# Substitutions in a minibinder against GrpE

Target, protein GrpE (possibly a single domain of it): MENLRRRTELDIEKAHKFALEKFINELLPVIDSLDRALEVADKANPDMSAMVEGIELTLKSMLDVVRKFGVEVIAETNVPLDPNVHQAIAMVESDDVAPGNVLGIMQKGYTLNGRTIRAAMVTVAKAKA

Starting binder, an 89-residue minibinder: MSIKERIKILLDDLMADFSKENLKRIAKEIKKLEKEISPEDAIFKEALKALRILIRTIKNAPDSAGEIVDFLKNNVISKLYKILKKALN

In silico complex, binder last:
Amino acid sequence: MENLRRRTELDIEKAHKFALEKFINELLPVIDSLDRALEVADKANPDMSAMVEGIELTLKSMLDVVRKFGVEVIAETNVPLDPNVHQAIAMVESDDVAPGNVLGIMQKGYTLNGRTIRAAMVTVAKAKA
Amino acid sequence: MSIKERIKILLDDLMADFSKENLKRIAKEIKKLEKEISPEDAIFKEALKALRILIRTIKNAPDSAGEIVDFLKNNVISKLYKILKKALN
């Protein structure tokens, strides 16, 4: 009886953790849409500056919320390529970033409590000819 | 009724009622209206899409996510509401 009760309690705890992780993962597309809005806005005229600023503040708030629950963003450039957190999609010439380091972030990645839930899609620097 | 007026009503309805039934209705209606938004309004369209995905995700939130749902309502949905509402004026 006591062993079954403990096993049942562990199963319930695992299910709650899984459900919470699934919920957090489903929030990533929200962040992606806000990022996309800012990508499009980088070409916008000055008349859109208030909306751009509002979206920037909203994105910061969204990131602050998910960070409280153990999410970390993978978006740093000029660091060595790490296959555990990066997916390289292209090699690009650069004289500012060391060969083999992350040059650009095409899509942000995320970890949850230290585990990668989405690898960042990146470009990697190569030497200029 | 204009697309702007229809969106204004949905945004106000969202802030008035966070029940699962209302979130489901509003997400469905926003998805239809996204198709009618001009390509020139791409920033607005992406912000509206962010709101739709967020309320749909909240609708399906597990009980264990109650605290994060409260943070999302108070810090993200409220900001999206203000931005989108202001852009419609």

The site on GrpE is mostly helical. Its hydrophobic residues include F23, L27, V30, L34, M51, I55, M62, V65 and F69, with polar ones such as E26, R36, T58, S61 and K68 among them. The binder meets this surface with helix 3, helix 4 and the loop between them.

All structures and changes in binding described here are computed, and none has been checked by measurement. Each candidate is made from and compared with the parent, the best design up to that point.

## E46D/S64R/A65S

E46D/S64R/A65S is expected to hurt binding. In the parent, binder E46 lies against target R36 and A37, while in the loop S64 grazes target H16 and L20 and A65 meets target F23. The candidate cannot be placed reliably on the target. A shorter acid, a bulky cation or a hydroxyl beside the aromatic ring could each be responsible.

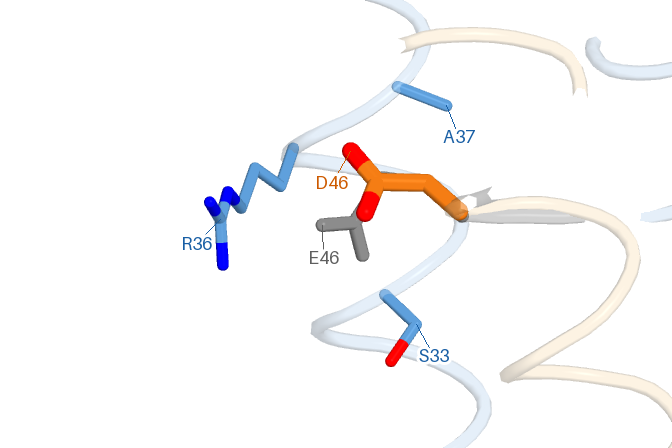
E46D beside target S33, R36 and A37, with the old side chain gray, the new one orange and the target's residues blue. Dashes in these pictures mark polar contacts in a single prediction; the text counts only contacts that most of the models share.

## L54F

With L54F, predicted affinity is about the same. In helix 3, binder L54 touches target V30, and phenylalanine keeps that contact while also reaching target M62. Elsewhere, binder T57 gains a hydrogen bond to the backbone of target E26, and binder I68 loses target V65. The ring seems to fit without a net benefit, and the starting design remains the parent.

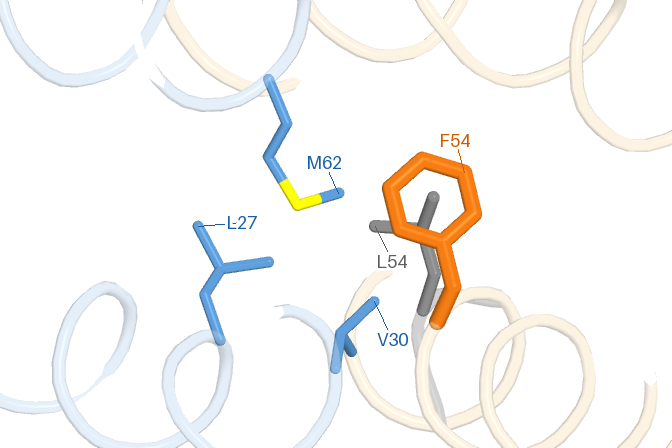
L54F with target L27, V30 and M62.

## E46T/L54Y

Predicted affinity is far lower for E46T/L54Y. No dependable model of the complex emerges. Threonine removes the binder's acid beside target R36, and tyrosine brings a hydroxyl to the hydrophobic surface around target V30. Since phenylalanine is tolerated at 54, ring size alone is an unlikely cause; the hydroxyl, the change at 46 or both may be to blame.

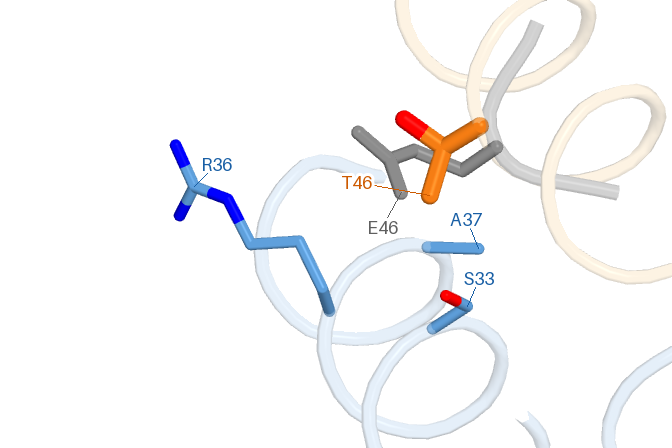
E46T with target S33, R36 and A37.

## F44Y/F71E

F44Y/F71E is expected to help greatly, and it becomes the parent. In helix 4, binder F71 lies across target V65, K68 and F69. Glutamate keeps the V65 contact and forms a salt bridge with K68. In helix 3, Y44 only brushes target M51, which F44 contacts more fully, and binder I83 and A87 also draw away from M51. The new charge pair is the likeliest source of the gain, although the two substitutions arrive together.

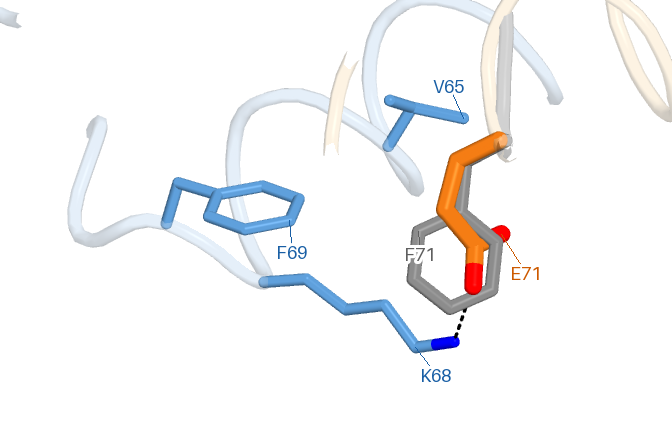
F71E with target V65, K68 and F69.

## L80M

L80M lowers predicted affinity. Leucine and methionine at this helix 4 position both touch target T58, and binder I83 regains target M51, so the contacts do not explain the decline. The more flexible methionine may fill the space less well.

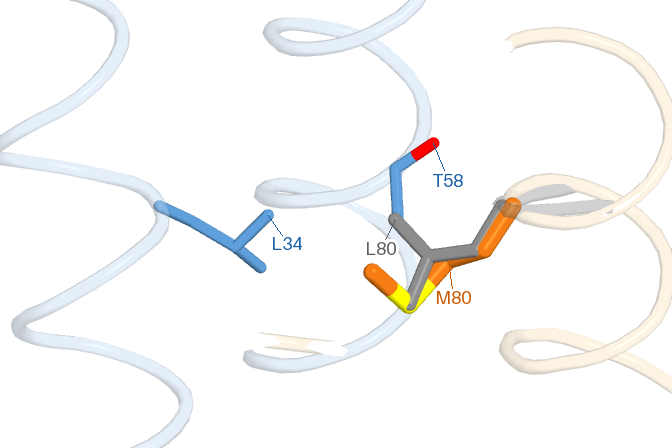
L80M with target L34 and T58.

## A50V/T57I/P62V

A50V/T57I/P62V is expected to hurt badly. In the parent, binder A50 sits against target L34, T57 against target F23, E26 and L27, and the loop residue P62 against target A19 and F23. The candidate's binding mode is uncertain. Larger branched side chains may crowd helix 3 off the surface, and losing proline may loosen the loop, but these effects cannot be separated.

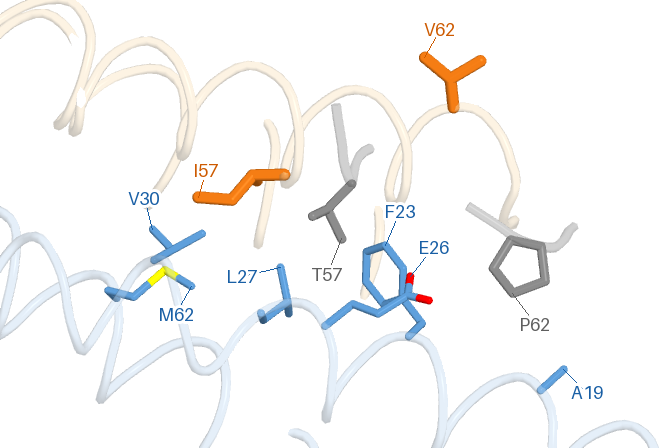
T57I and P62V, overlaid on the parent's pose, with target A19, F23, E26, L27, V30 and M62.

## L80I/A87G

For L80I/A87G, predicted affinity is lower. Binder I80 still touches target T58. Glycine gives up the faint contact of binder A87 with target M51, though binder Y44 now settles against that methionine. Both new residues favor helices less than the ones they replace, which might weaken the end of helix 4.

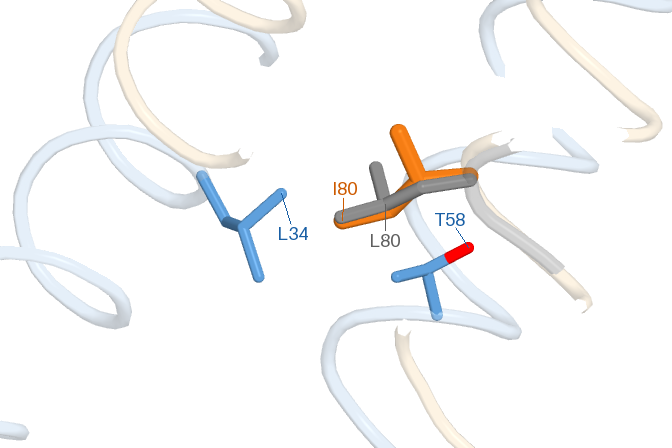
L80I with target L34 and T58.

## V76P

V76P is expected to help, and it is carried forward. Proline, like valine, contacts target S61 and M62. Around it, binder L54 gains target M62 and binder I83 trades target I55 for M51, while binder K79 loses its hydrogen bond to target S61. Proline usually distorts a helix, so a small shift of helix 4 may suit this parent.

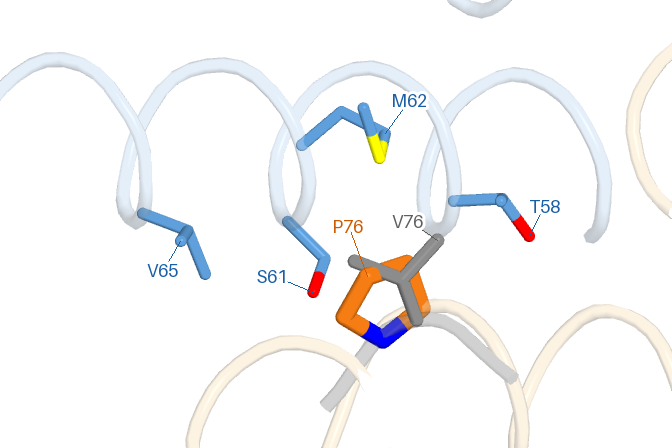
V76P with target T58, S61, M62 and V65.

## E46L/I53S/E71Y

Predicted affinity falls sharply with E46L/I53S/E71Y. The model finds no convincing way to dock it. The binder loses the acid beside target R36, the hydrophobic contact of I53 with target V30, and the salt bridge from E71 to target K68. Any of these losses could matter.

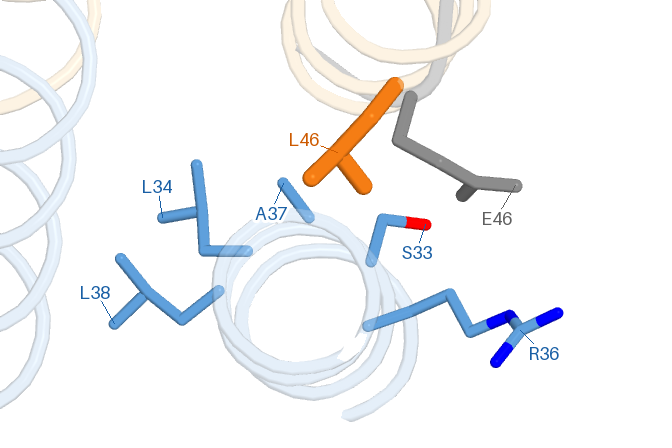
E46L, overlaid on the parent's pose, with target S33, L34, R36, A37 and L38.

## D13S/R52F

D13S/R52F leaves predicted affinity essentially unchanged, so the parent stays. Neither binder position, 13 in helix 1 or 52 in helix 3, has a lasting contact with the target before or after, which probably explains the neutral result. Elsewhere, binder V69 gains target F23 and binder I83 moves from target M51 back to I55.

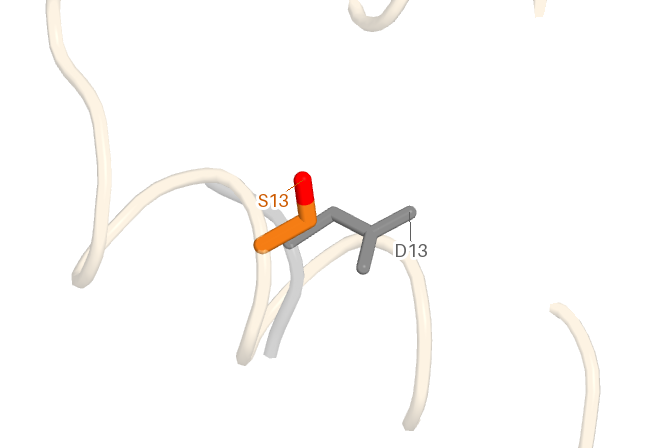
D13S, with no target residue close enough to be drawn.

## L54F/A61E/P76M

L54F/A61E/P76M gives much lower predicted affinity. In the parent, binder L54 contacts target V30 and M62, A61 contacts target F23, and P76 contacts target S61 and M62. The new contacts are unknown because the modelled complex is unreliable. L54F alone is neutral in the starting design, so suspicion falls on the charge beside target F23, or on F54 and M76 competing for room near target M62.

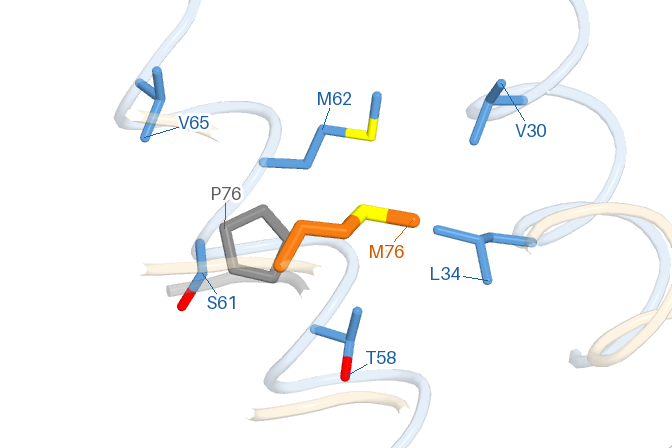
P76M with target V30, L34, T58, S61, M62 and V65.

## A42L/I53L/P76V

Predicted affinity is higher with A42L/I53L/P76V, which takes over as parent. In helix 3, binder L42 makes a fuller contact with target V40 than alanine does, and L53 meets target P29 where I53 meets V30. Restored V76 keeps target S61 and M62, and the hydrogen bond from binder K79 to target S61 returns. Binder Y44 and V69 gain target M51 and F23, respectively, while binder L54 and I83 lose target M62 and M51. Better hydrophobic coverage may contribute, but no single substitution can take the credit.

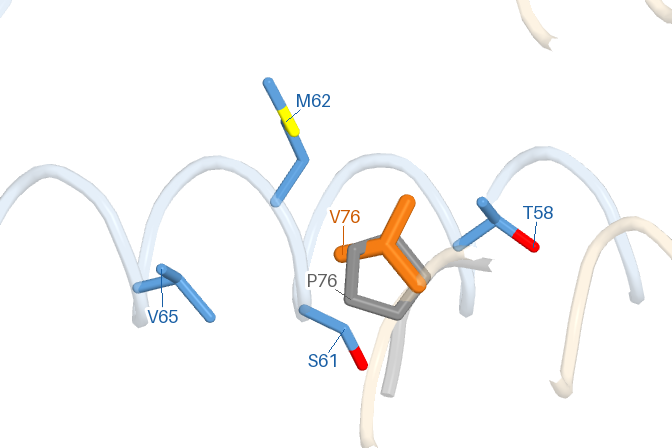
P76V with target T58, S61, M62 and V65.

## E71I

E71I is expected to hurt severely. Binder I71 retains glutamate's contacts with target V65 and F69 but cannot form the salt bridge to target K68. Nothing else is substituted, so this is good evidence that the position needs the charge pair. It also supports F71E as a source of the earlier gain.

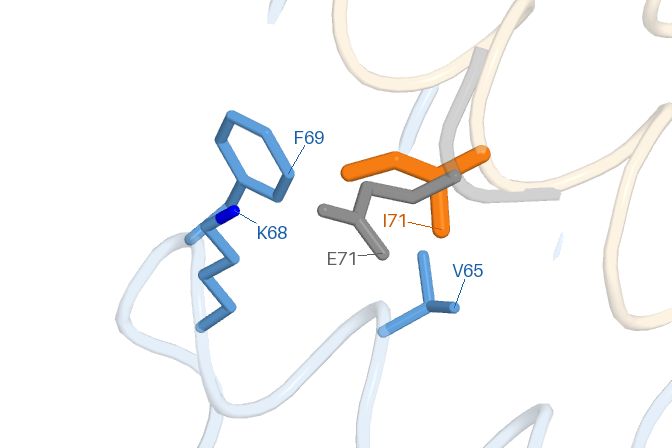
E71I with target V65, K68 and F69.

## A65V/V76P

A65V/V76P has about the same predicted affinity as the parent and is not kept. In the loop, binder V65 adds target A19 to the F23 contact, but binder P62 loses both. P76 adds target V65 to S61 and M62, and binder N75 replaces K79 as the hydrogen-bond partner of target S61. These exchanges appear to cancel.

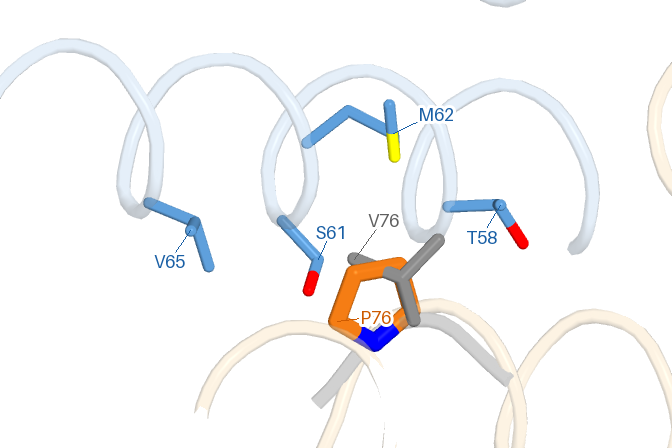
V76P with target T58, S61, M62 and V65.

## V76P

On the parent carrying L42 and L53, V76P lowers predicted affinity. Proline again contacts target S61 and M62, binder L54 again gains M62, and binder K79 again loses its hydrogen bond to S61. This time binder Y44 also loses target M51, and binder E46 loses a salt bridge with target R36. The same substitution is favorable before A42L/I53L, so its effect seems to depend on how helix 3 sits.

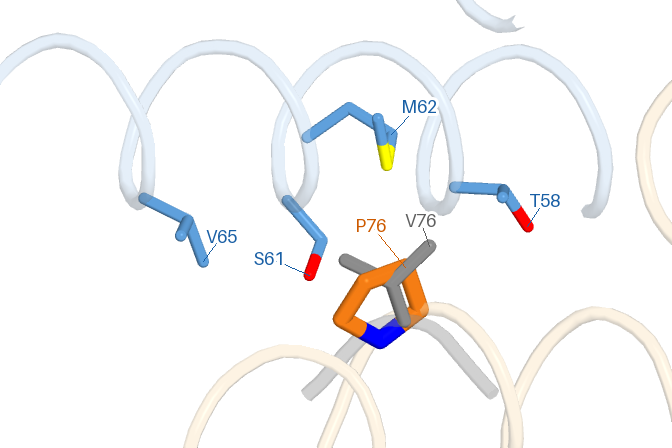
V76P with target T58, S61, M62 and V65.

## V76P/I83T

No clear change in predicted affinity follows V76P/I83T, and the parent is retained. Binder I83 touches target G54 and I55, whereas T83 touches target M51 and G54. P76 keeps valine's contacts, with the familiar gain of target M62 by binder L54 and loss of binder K79's hydrogen bond. Since V76P alone is unfavorable in this parent, the smaller threonine may offset its cost.

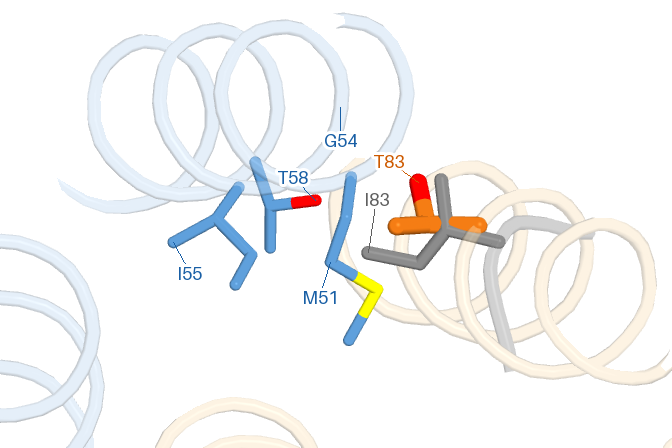
I83T with target M51, G54, I55 and T58.

## A87F

A87F is expected to hurt. Near the end of helix 4, binder A87 scarcely reaches target M51, while phenylalanine rests against it and binder I83 gains it too. The added contacts do not account for the decline, though a large ring may fit poorly at this edge of the interface.

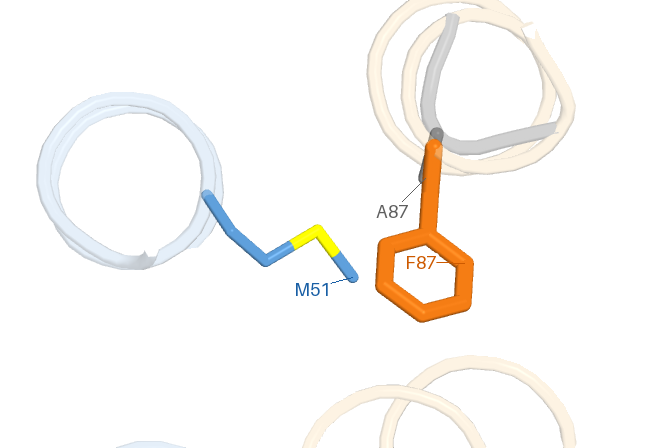
A87F with target M51.

## The resulting design

The best design overall comes from the A42L/I53L/P76V candidate and differs from the start by A42L/F44Y/I53L/F71E. Its predicted affinity is far higher than the starting binder's, and its interface is modelled with confidence.

Final binder: MSIKERIKILLDDLMADFSKENLKRIAKEIKKLEKEISPEDLIYKEALKALRLLIRTIKNAPDSAGEIVDELKNNVISKLYKILKKALN

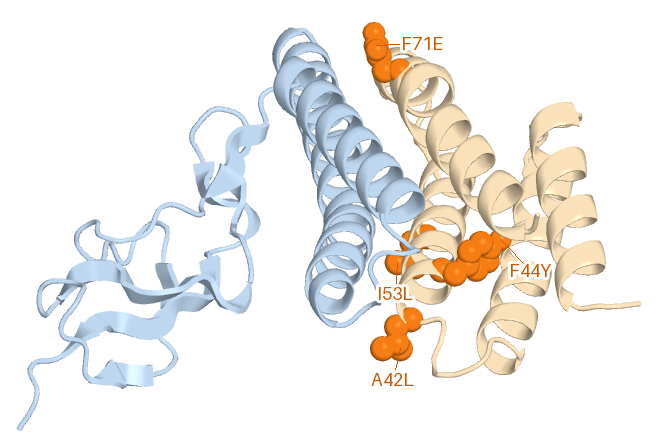
The whole final complex, with the target pale blue, the binder pale orange and the side chains that differ from the start as orange spheres.

## What GrpE wants from a binder

The predictions most clearly favor glutamate at binder position 71, where it pairs with target K68 while lying against target V65 and F69. Binder E46 forms another salt bridge, with target R36. Every candidate that replaces it fares worse, though always with other substitutions present.

The modelled interface is otherwise largely hydrophobic. Binder A61, P62, A65, I68, V69 and L72 surround target F23, and L72 also reaches target L27, M62 and V65. Along helix 3, binder L42 and I43 cover target V40, Y44 meets target M51, a small A50 faces target L34, and L53 and L54 meet target P29 and V30. Binder T57 and K79 add hydrogen bonds to the target's E26 backbone and S61. In helix 4, the predictions prefer leucine to methionine at 80 and alanine to phenylalanine at 87. They favor valine at 76 in the final design, while proline's value depends on the other substitutions.

The computed results argue against a hydrophobic residue in place of E71, and against assuming that more contact means tighter binding. Combinations that enlarge binder A50 and T57 while removing P62, or that include a charge at 61 or tyrosine at 54, are also disfavored, although the individual causes remain unresolved.